Interviewer: The target is an extracellular globin from Dendryphion nanum.

Target sequence: MKCSIFLYFLPLLQARGYPVHQTFALPTTLLTFASLWAGDIGQVTRFLDQAESISPEDFVARATTALAFQLDEFQFKNSLDGFIGQDPLLRAANQTLIGDGTLDMVVDLLEELVKKGKEGIENVKRINEVRCNRILPAVDVYFNAVTASDASFRRLVAARADGCFPRV

Starting minibinder sequence: MRGRRRYLKVMRRLGKSDDNRPVFREMAEAYSEMLDILSQVDVDNPDLRDLRQDVAETVEYFRELLAE

Here is the predicted structure of the unmutated complex.
């Protein structure tokens, strides 16, 4: 398995023009970027879970913070894509996240929450619907690709909001 | 980077409050680590060069934002 980590990524790196003789720690680098992305996801999840209980005077500040973390996700995804974005196993996940505009939709819905405050609270359900059903399953594909590269890596979790789970 | 202008506008708004400085320090550290990693890759790939440039500009923006 250790040799297969580099064999899995070598064709993608060659296609992007990376020197194949490099010995940097690619699996650890990928894990770092994916872990940062998971952190952003968790911050947005935390806001979505708390949104209905946040006081009106705090809501816009909290929504603005969530929007900042949501926008930050693009940077860490882009960093992964710089190394593994052409992997055929990730093509459908990238189509979902970028090509279909699901990440942009969450940004737009969060911006409405910033503008409207709690008057826009119905957007929380819409954000959860697209995250739960489309975005987070696509993120799981990215995270699984990264953590499968080394048997010592723990699973990386794209934290789901409570709104992802059906009520009894 | 997609949404970079929107991102920087949001960060500037958040940076006006001292309550957010610990979050920005953590983000600046994360971006600096990412820049160090990207700088170690010898690349003639325009996409990765553009990514490295965007990260470097973001590090500089956070440095300026956190300056006293």
């Amino acid at each position: 398995m250790k040799c297969s980590i580099f064999l899995y990524f070598l064709p993608l790196l060659q296609a992007r023009g990376y020197p194949v003789h490099q010995t940097f720690a690619l699996p650890t680098t990928l894990l770092t970027f994916a872990s940062l992305w998971a952190g952003d996801i968790g911050q947005v999840t935390r806001f979505l879970d708390q949104a209905e209980s946040i006081s009106p005077e705090d809501f816009v500040a909290r929504a603005t913070t969530a929007l900042a973390f949501q926008l930050d996700e693009f940077q860490f995804k882009n960093s992964l894509d710089g190394f593994i974005g052409q992997d055929p196993l990730l093509r459908a996940a990238n189509q979902t996240l970028i090509g279909d505009g699901t990440l942009d939709m969450v940004v737009d819905l969060l911006e409405e929450l910033v503008k409207k405050g709690k008057e826009g609270i119905e957007n929380v359900k819409r954000i959860n619907e697209v995250r739960c059903n489309r975005i987070l399953p696509a993120v799981d594909v990215y995270f699984n690709a990264v953590t499968a590269s080394d048997a010592s890596f723990r699973r990386l979790v794209a934290a789901r909001a409570d709104g992802c789970f059906p009520r009894v | 980077m997609r949404g970079r202008r929107r991102y920087l506008k949001v960060m500037r708004r958040l940076g006006k409050s001292d309550d957010n400085r610990p979050v920005f320090r953590e983000m600046a550290e994360a971006y600096s680590e990412m820049l160090d990693i990207l700088s170690q890759v010898d690349v003639d790939n325009p996409d990765l060069r553009d990514l490295r440039q965007d990260v470097a500009e973001t590090v500089e923006y956070f440095r300026e934002l956190l300056a006293e």

Designer: Every structure and outcome here is a computed prediction, not a laboratory measurement.

Interviewer: The first step is Y7->N + L38->Y, in the binder's first and second helices. What happens?

Designer: The starting design has no reliable placement on the target, so neither residue has contacts to describe. The pair comes out behind in the prediction. The variant can't be placed either, leaving the result unexplained.

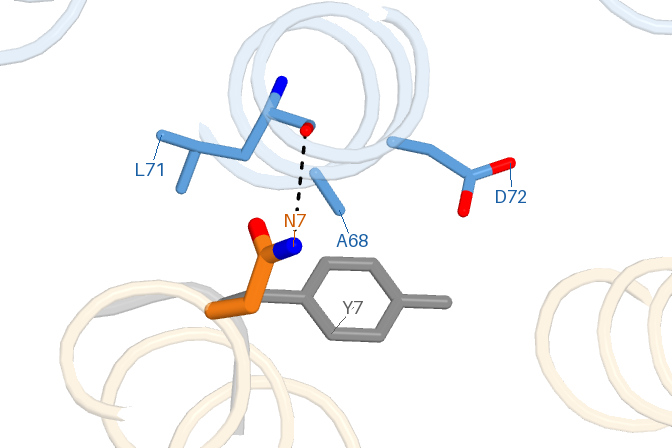
Y7->N near target A68, L71 and D72, with the old side chain gray, the new one orange and target residues blue. Each close-up shows one of several predicted models, with close polar atoms joined by dashes; the text counts only contacts that most of the models share.

Interviewer: What about M11->I, in the first helix?

Designer: The methionine's contacts are likewise unknown. Predicted binding is much stronger, and this becomes the running best. The binder now has a defined position, though I11 only grazes target A68. That hardly explains so large a gain; perhaps isoleucine helps the binder's own helices settle together.

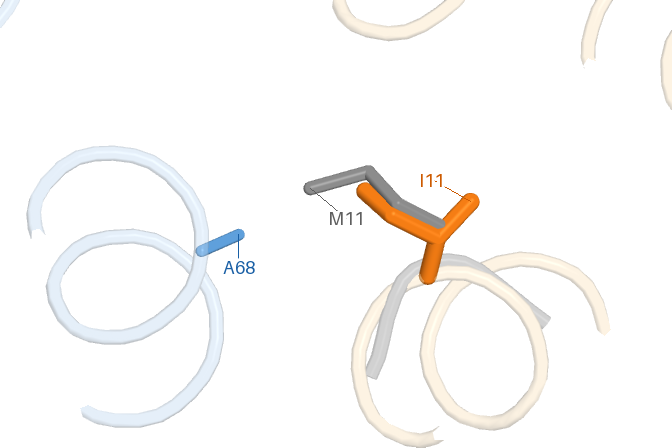
M11->I beside target A68.

Interviewer: And R6->D, in the same helix?

Designer: Binder R6 lies against target L71 and forms salt bridges with D108 and E111. Aspartate is predicted to destabilize the complex greatly, and the placement becomes uncertain again. A short, negative side chain probably sits poorly beside that acidic patch.

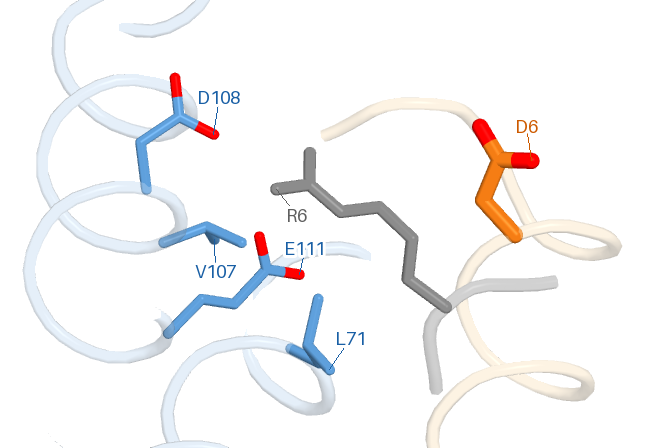
R6->D with target L71, V107, D108 and E111.

Interviewer: How does Y31->H fare in the second helix?

Designer: The tyrosine hydrogen-bonds to target D72 and rests against D72, Q75 and F76. Predicted binding is essentially unchanged, so Y31 stays. Histidine keeps the hydrogen bond and Q75 but loses F76. New contacts elsewhere, including a hydrogen bond from binder E26 to target Q43, may compensate.

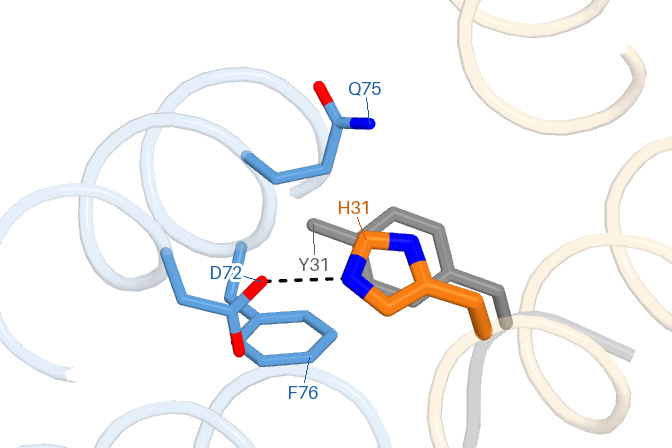
Y31->H with target D72, Q75 and F76.

Interviewer: What does L48->V do in the third helix?

Designer: The leucine touches target Y18, G82 and F83. With valine, predicted binding is weaker. It reaches only Y18, and binder E33 and I37 also lose target T32. Valine seems too short to span this patch.

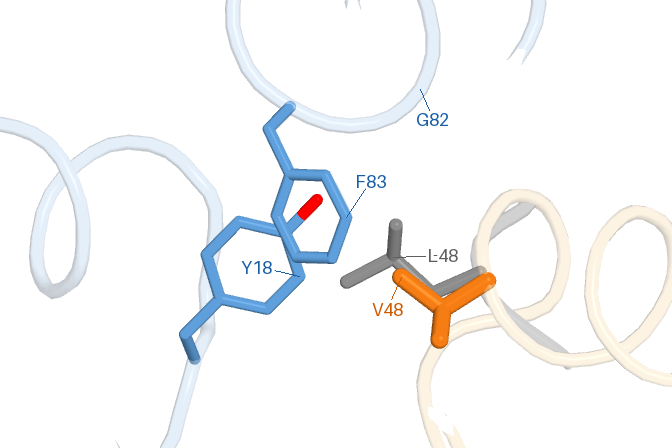
L48->V with target Y18, G82 and F83.

Interviewer: Back in the second helix, what about M34->L?

Designer: M34 nestles against target F33, Q75 and F76. The substitution comes out behind in the prediction. Leucine keeps both aromatic partners but loses Q75, while binder L48 slips off target Y18. Methionine's flexible, unbranched chain may fit this surface more closely.

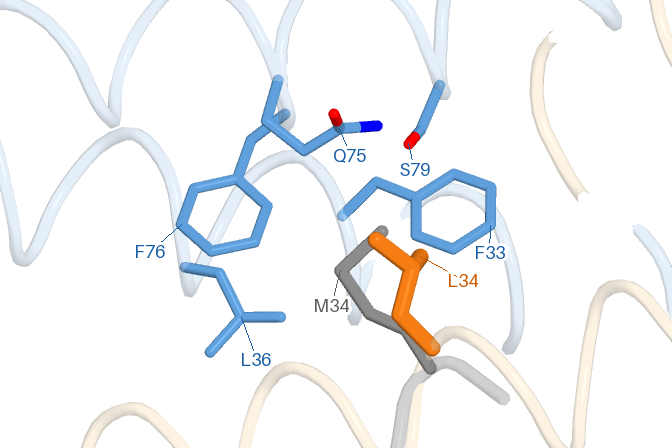
M34->L among target F33, L36, Q75 and F76.

Interviewer: Next is Y7->N + V55->N.

Designer: Binder Y7 sits against target L71 and D72, hydrogen-bonding to the latter, while V55 in the third helix just brushes target Q75. Predicted binding is far weaker, and no reliable placement remains. Losing the ring or disturbing the binder's core could be responsible, but neither substitution is isolated.

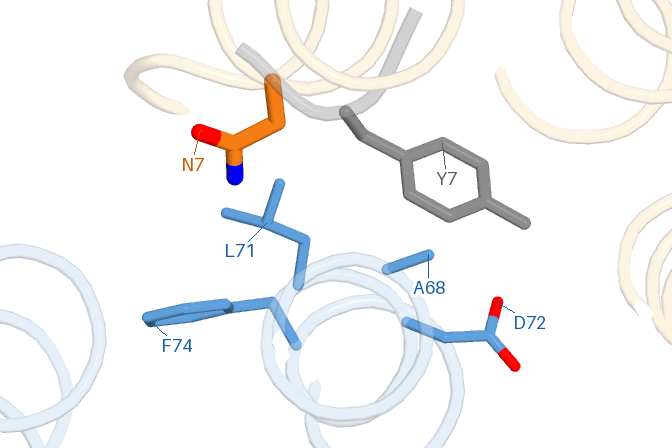
Y7->N with target A68, L71, D72 and F74.

Interviewer: And G3->H + Y7->F, both in the first helix?

Designer: G3 scarcely reaches target L71, and Y7 has the contacts just described. The pair comes out ahead in the prediction and joins the running best. H3 meets target F74 and hydrogen-bonds to D104. F7 gives up the hydrogen bond to target D72 but covers A68, L71 and D72. Either substitution could supply the gain, though the tyrosine hydroxyl looks dispensable.

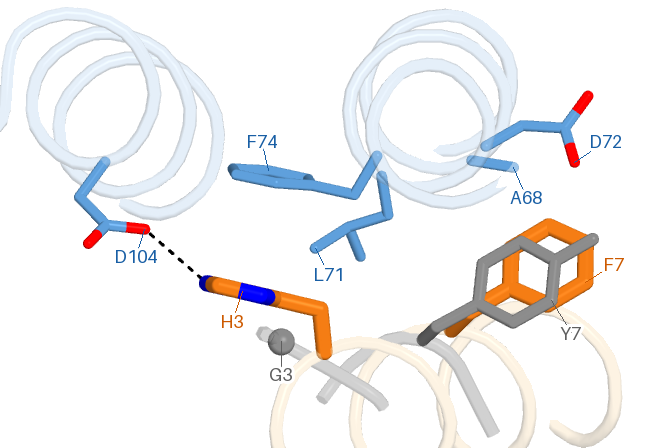
G3->H + Y7->F with target A68, L71, D72, F74 and D104.

Interviewer: What comes of M1->Q + A30->H?

Designer: M1, at the binder's tip, skims target N78, and A30 in the second helix touches target L36. The prediction is about level, so neither is kept. Q1 finds no lasting partner and H30 still touches L36, so the pair apparently adds little.

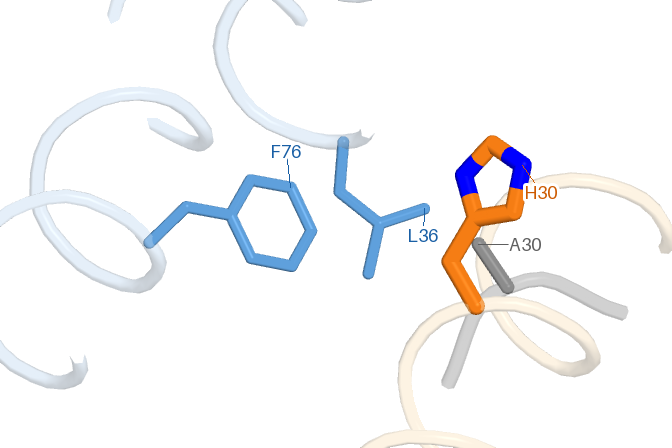
A30->H near target L36 and F76.

Interviewer: How about M27->F + E33->T, in the second helix?

Designer: M27 contacts target A68 and F69, and E33 leans on target T32. This step is predicted to stabilize the complex, and both substitutions carry forward. F27 keeps methionine's partners and adds target D72, while T33 hardly meets T32. Broader packing by the ring is a plausible reason, but the two effects can't be separated.

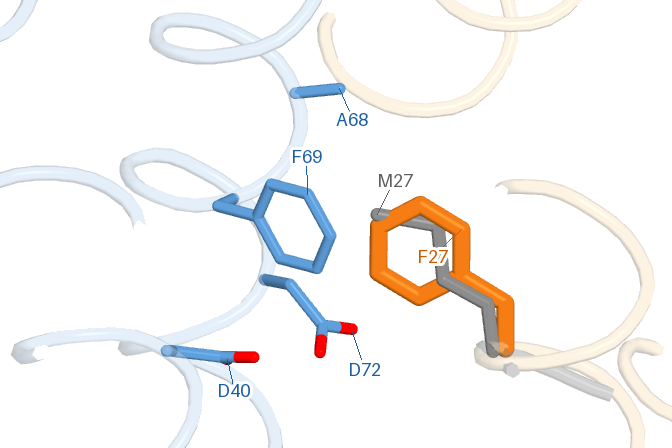
M27->F with target D40, A68, F69 and D72.

Interviewer: What happens with H3->F?

Designer: The histidine has its contact with target F74 and its hydrogen bond to D104. Predicted binding holds steady, and H3 stays. Phenylalanine lies against target F74 and Q75 without that bond, suggesting an even trade of polar contact for packing.

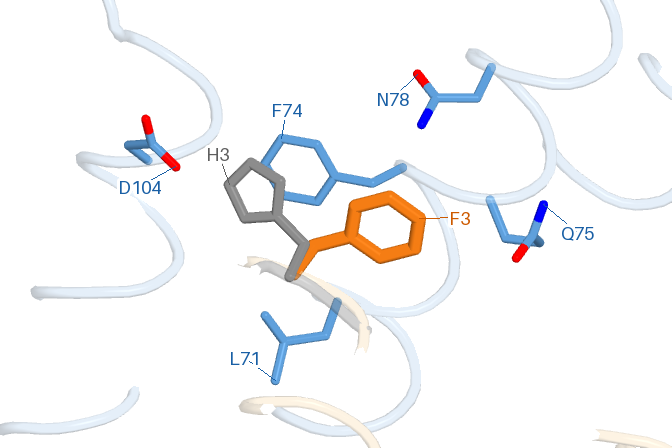
H3->F with target F74, Q75 and D104.

Interviewer: And V55->R, in the third helix?

Designer: The valine makes only glancing contact with target Q75. Arginine comes out far behind in the prediction. Yet it hydrogen-bonds to target Q75, including its backbone, and to S79, so the new contacts don't explain the loss. The binder may need a compact, nonpolar residue here to support its fold.

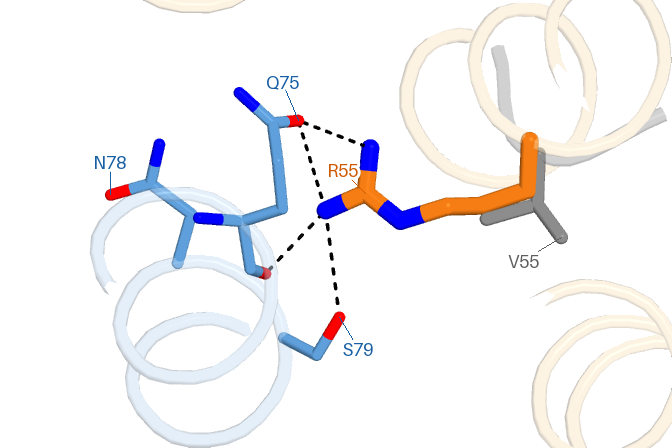
V55->R with target Q75, N78 and S79.

Interviewer: What does Y31->A do?

Designer: In the running best, Y31 hydrogen-bonds to target D72 and presses against D72 and Q75. Predicted binding is much weaker with alanine. It holds no consistent contact, and binder F7, M34 and L38 lose some packing too. The large side chain probably anchors the middle of the interface.

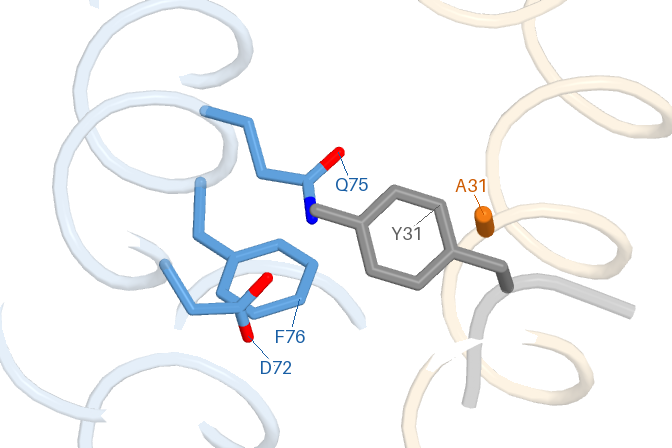
Y31->A with target D72, Q75 and F76.

Interviewer: And next door, A30->M?

Designer: The alanine now only just reaches target L36 and F76. Methionine is predicted to stabilize the complex, giving a new running best. It settles against both, and binder Y31 also picks up target F76. The longer, nonpolar chain likely fills space that alanine leaves open.

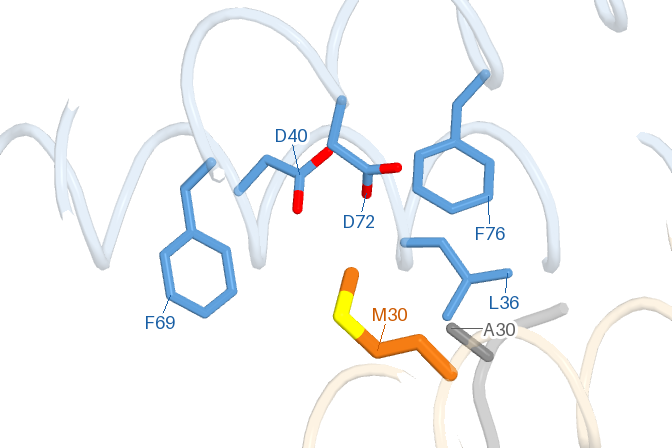
A30->M among target L36, F69 and F76.

Interviewer: What about R6->E?

Designer: R6 still touches target L71 and pairs with D108 and E111. Predicted binding is about the same, and arginine stays. Glutamate keeps the L71 contact despite sitting near the like charge of E111. So charge alone is unlikely to explain the aspartate result. Enough length to reach L71 may matter more, although the binder has also changed since that step.

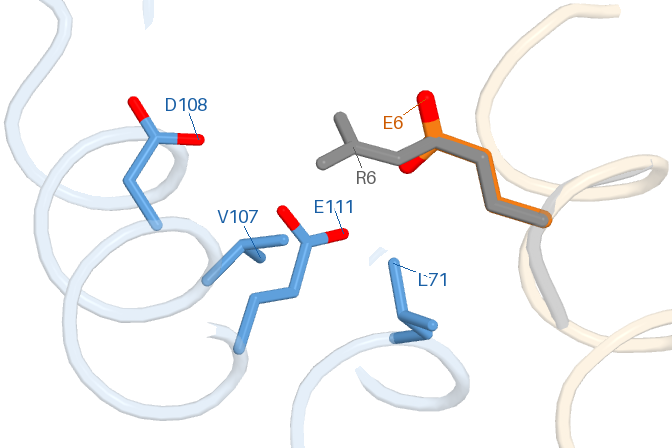
R6->E with target L71, V107, D108 and E111.

Interviewer: How does Y31->H fare on this running best?

Designer: Y31 has its hydrogen bond to target D72 and lies against D72, Q75 and F76. This time histidine comes out behind in the prediction. It again keeps the bond and Q75 while losing F76. The compensation suggested earlier may no longer be available, so a neutral substitution needn't stay neutral as its surroundings change.

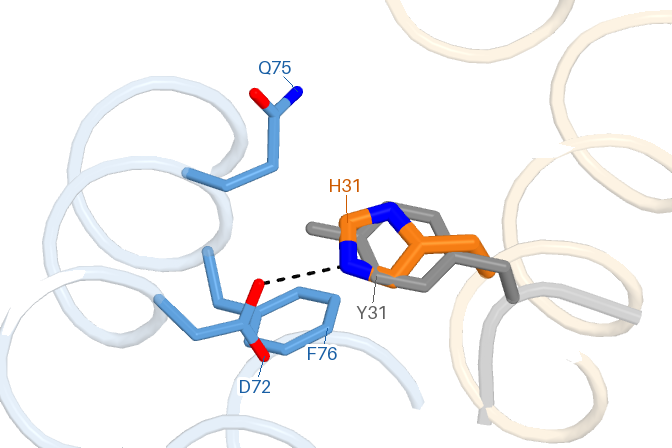
Y31->H beside target D72, Q75 and F76.

Interviewer: Which design is best overall?

Designer: The one carrying G3->H + Y7->F + M11->I + M27->F + A30->M + E33->T. Its predicted binding is far stronger than the starting design's, and its interface is modelled with confidence.

Final sequence: MRHRRRFLKVIRRLGKSDDNRPVFREFAEMYSTMLDILSQVDVDNPDLRDLRQDVAETVEYFRELLAE

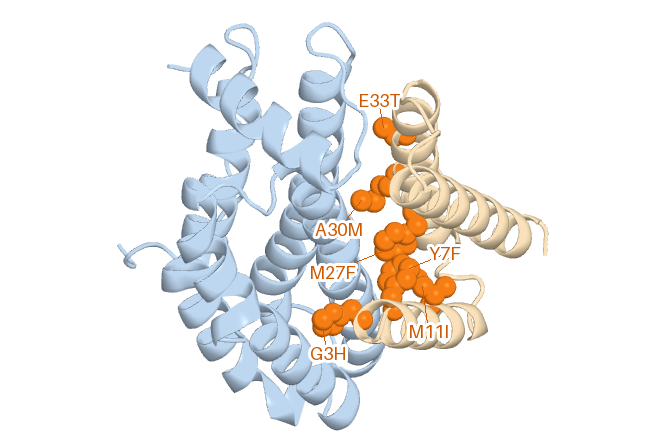
The whole final complex, with the target pale blue, the binder pale orange and side chains that differ from the start as orange spheres.

Interviewer: So what does this target want from a binder?

Designer: The predictions favor broad nonpolar packing with well-placed hydrogen bonds. On the binder's second helix, that means tyrosine at 31 against target D72, Q75 and F76, and flexible methionines at 30 and 34 over target F33, L36 and F76. A large hydrophobic residue at 27 suits target A68 and F69.

On the first helix, they favor an aromatic ring at 7 against target L71 and D72, histidine or phenylalanine at 3 against target F74, and a side chain at 6 long enough to reach target L71. In the third helix, leucine at 48 spans target Y18 and F83. Isoleucine at 11 and valine at 55 are favored despite minimal target contact, perhaps because they support the fold.

The predictions argue against shrinking binder positions 31 or 48, leucine at 34, aspartate at 6, and arginine at 55, even with the hydrogen bonds it adds.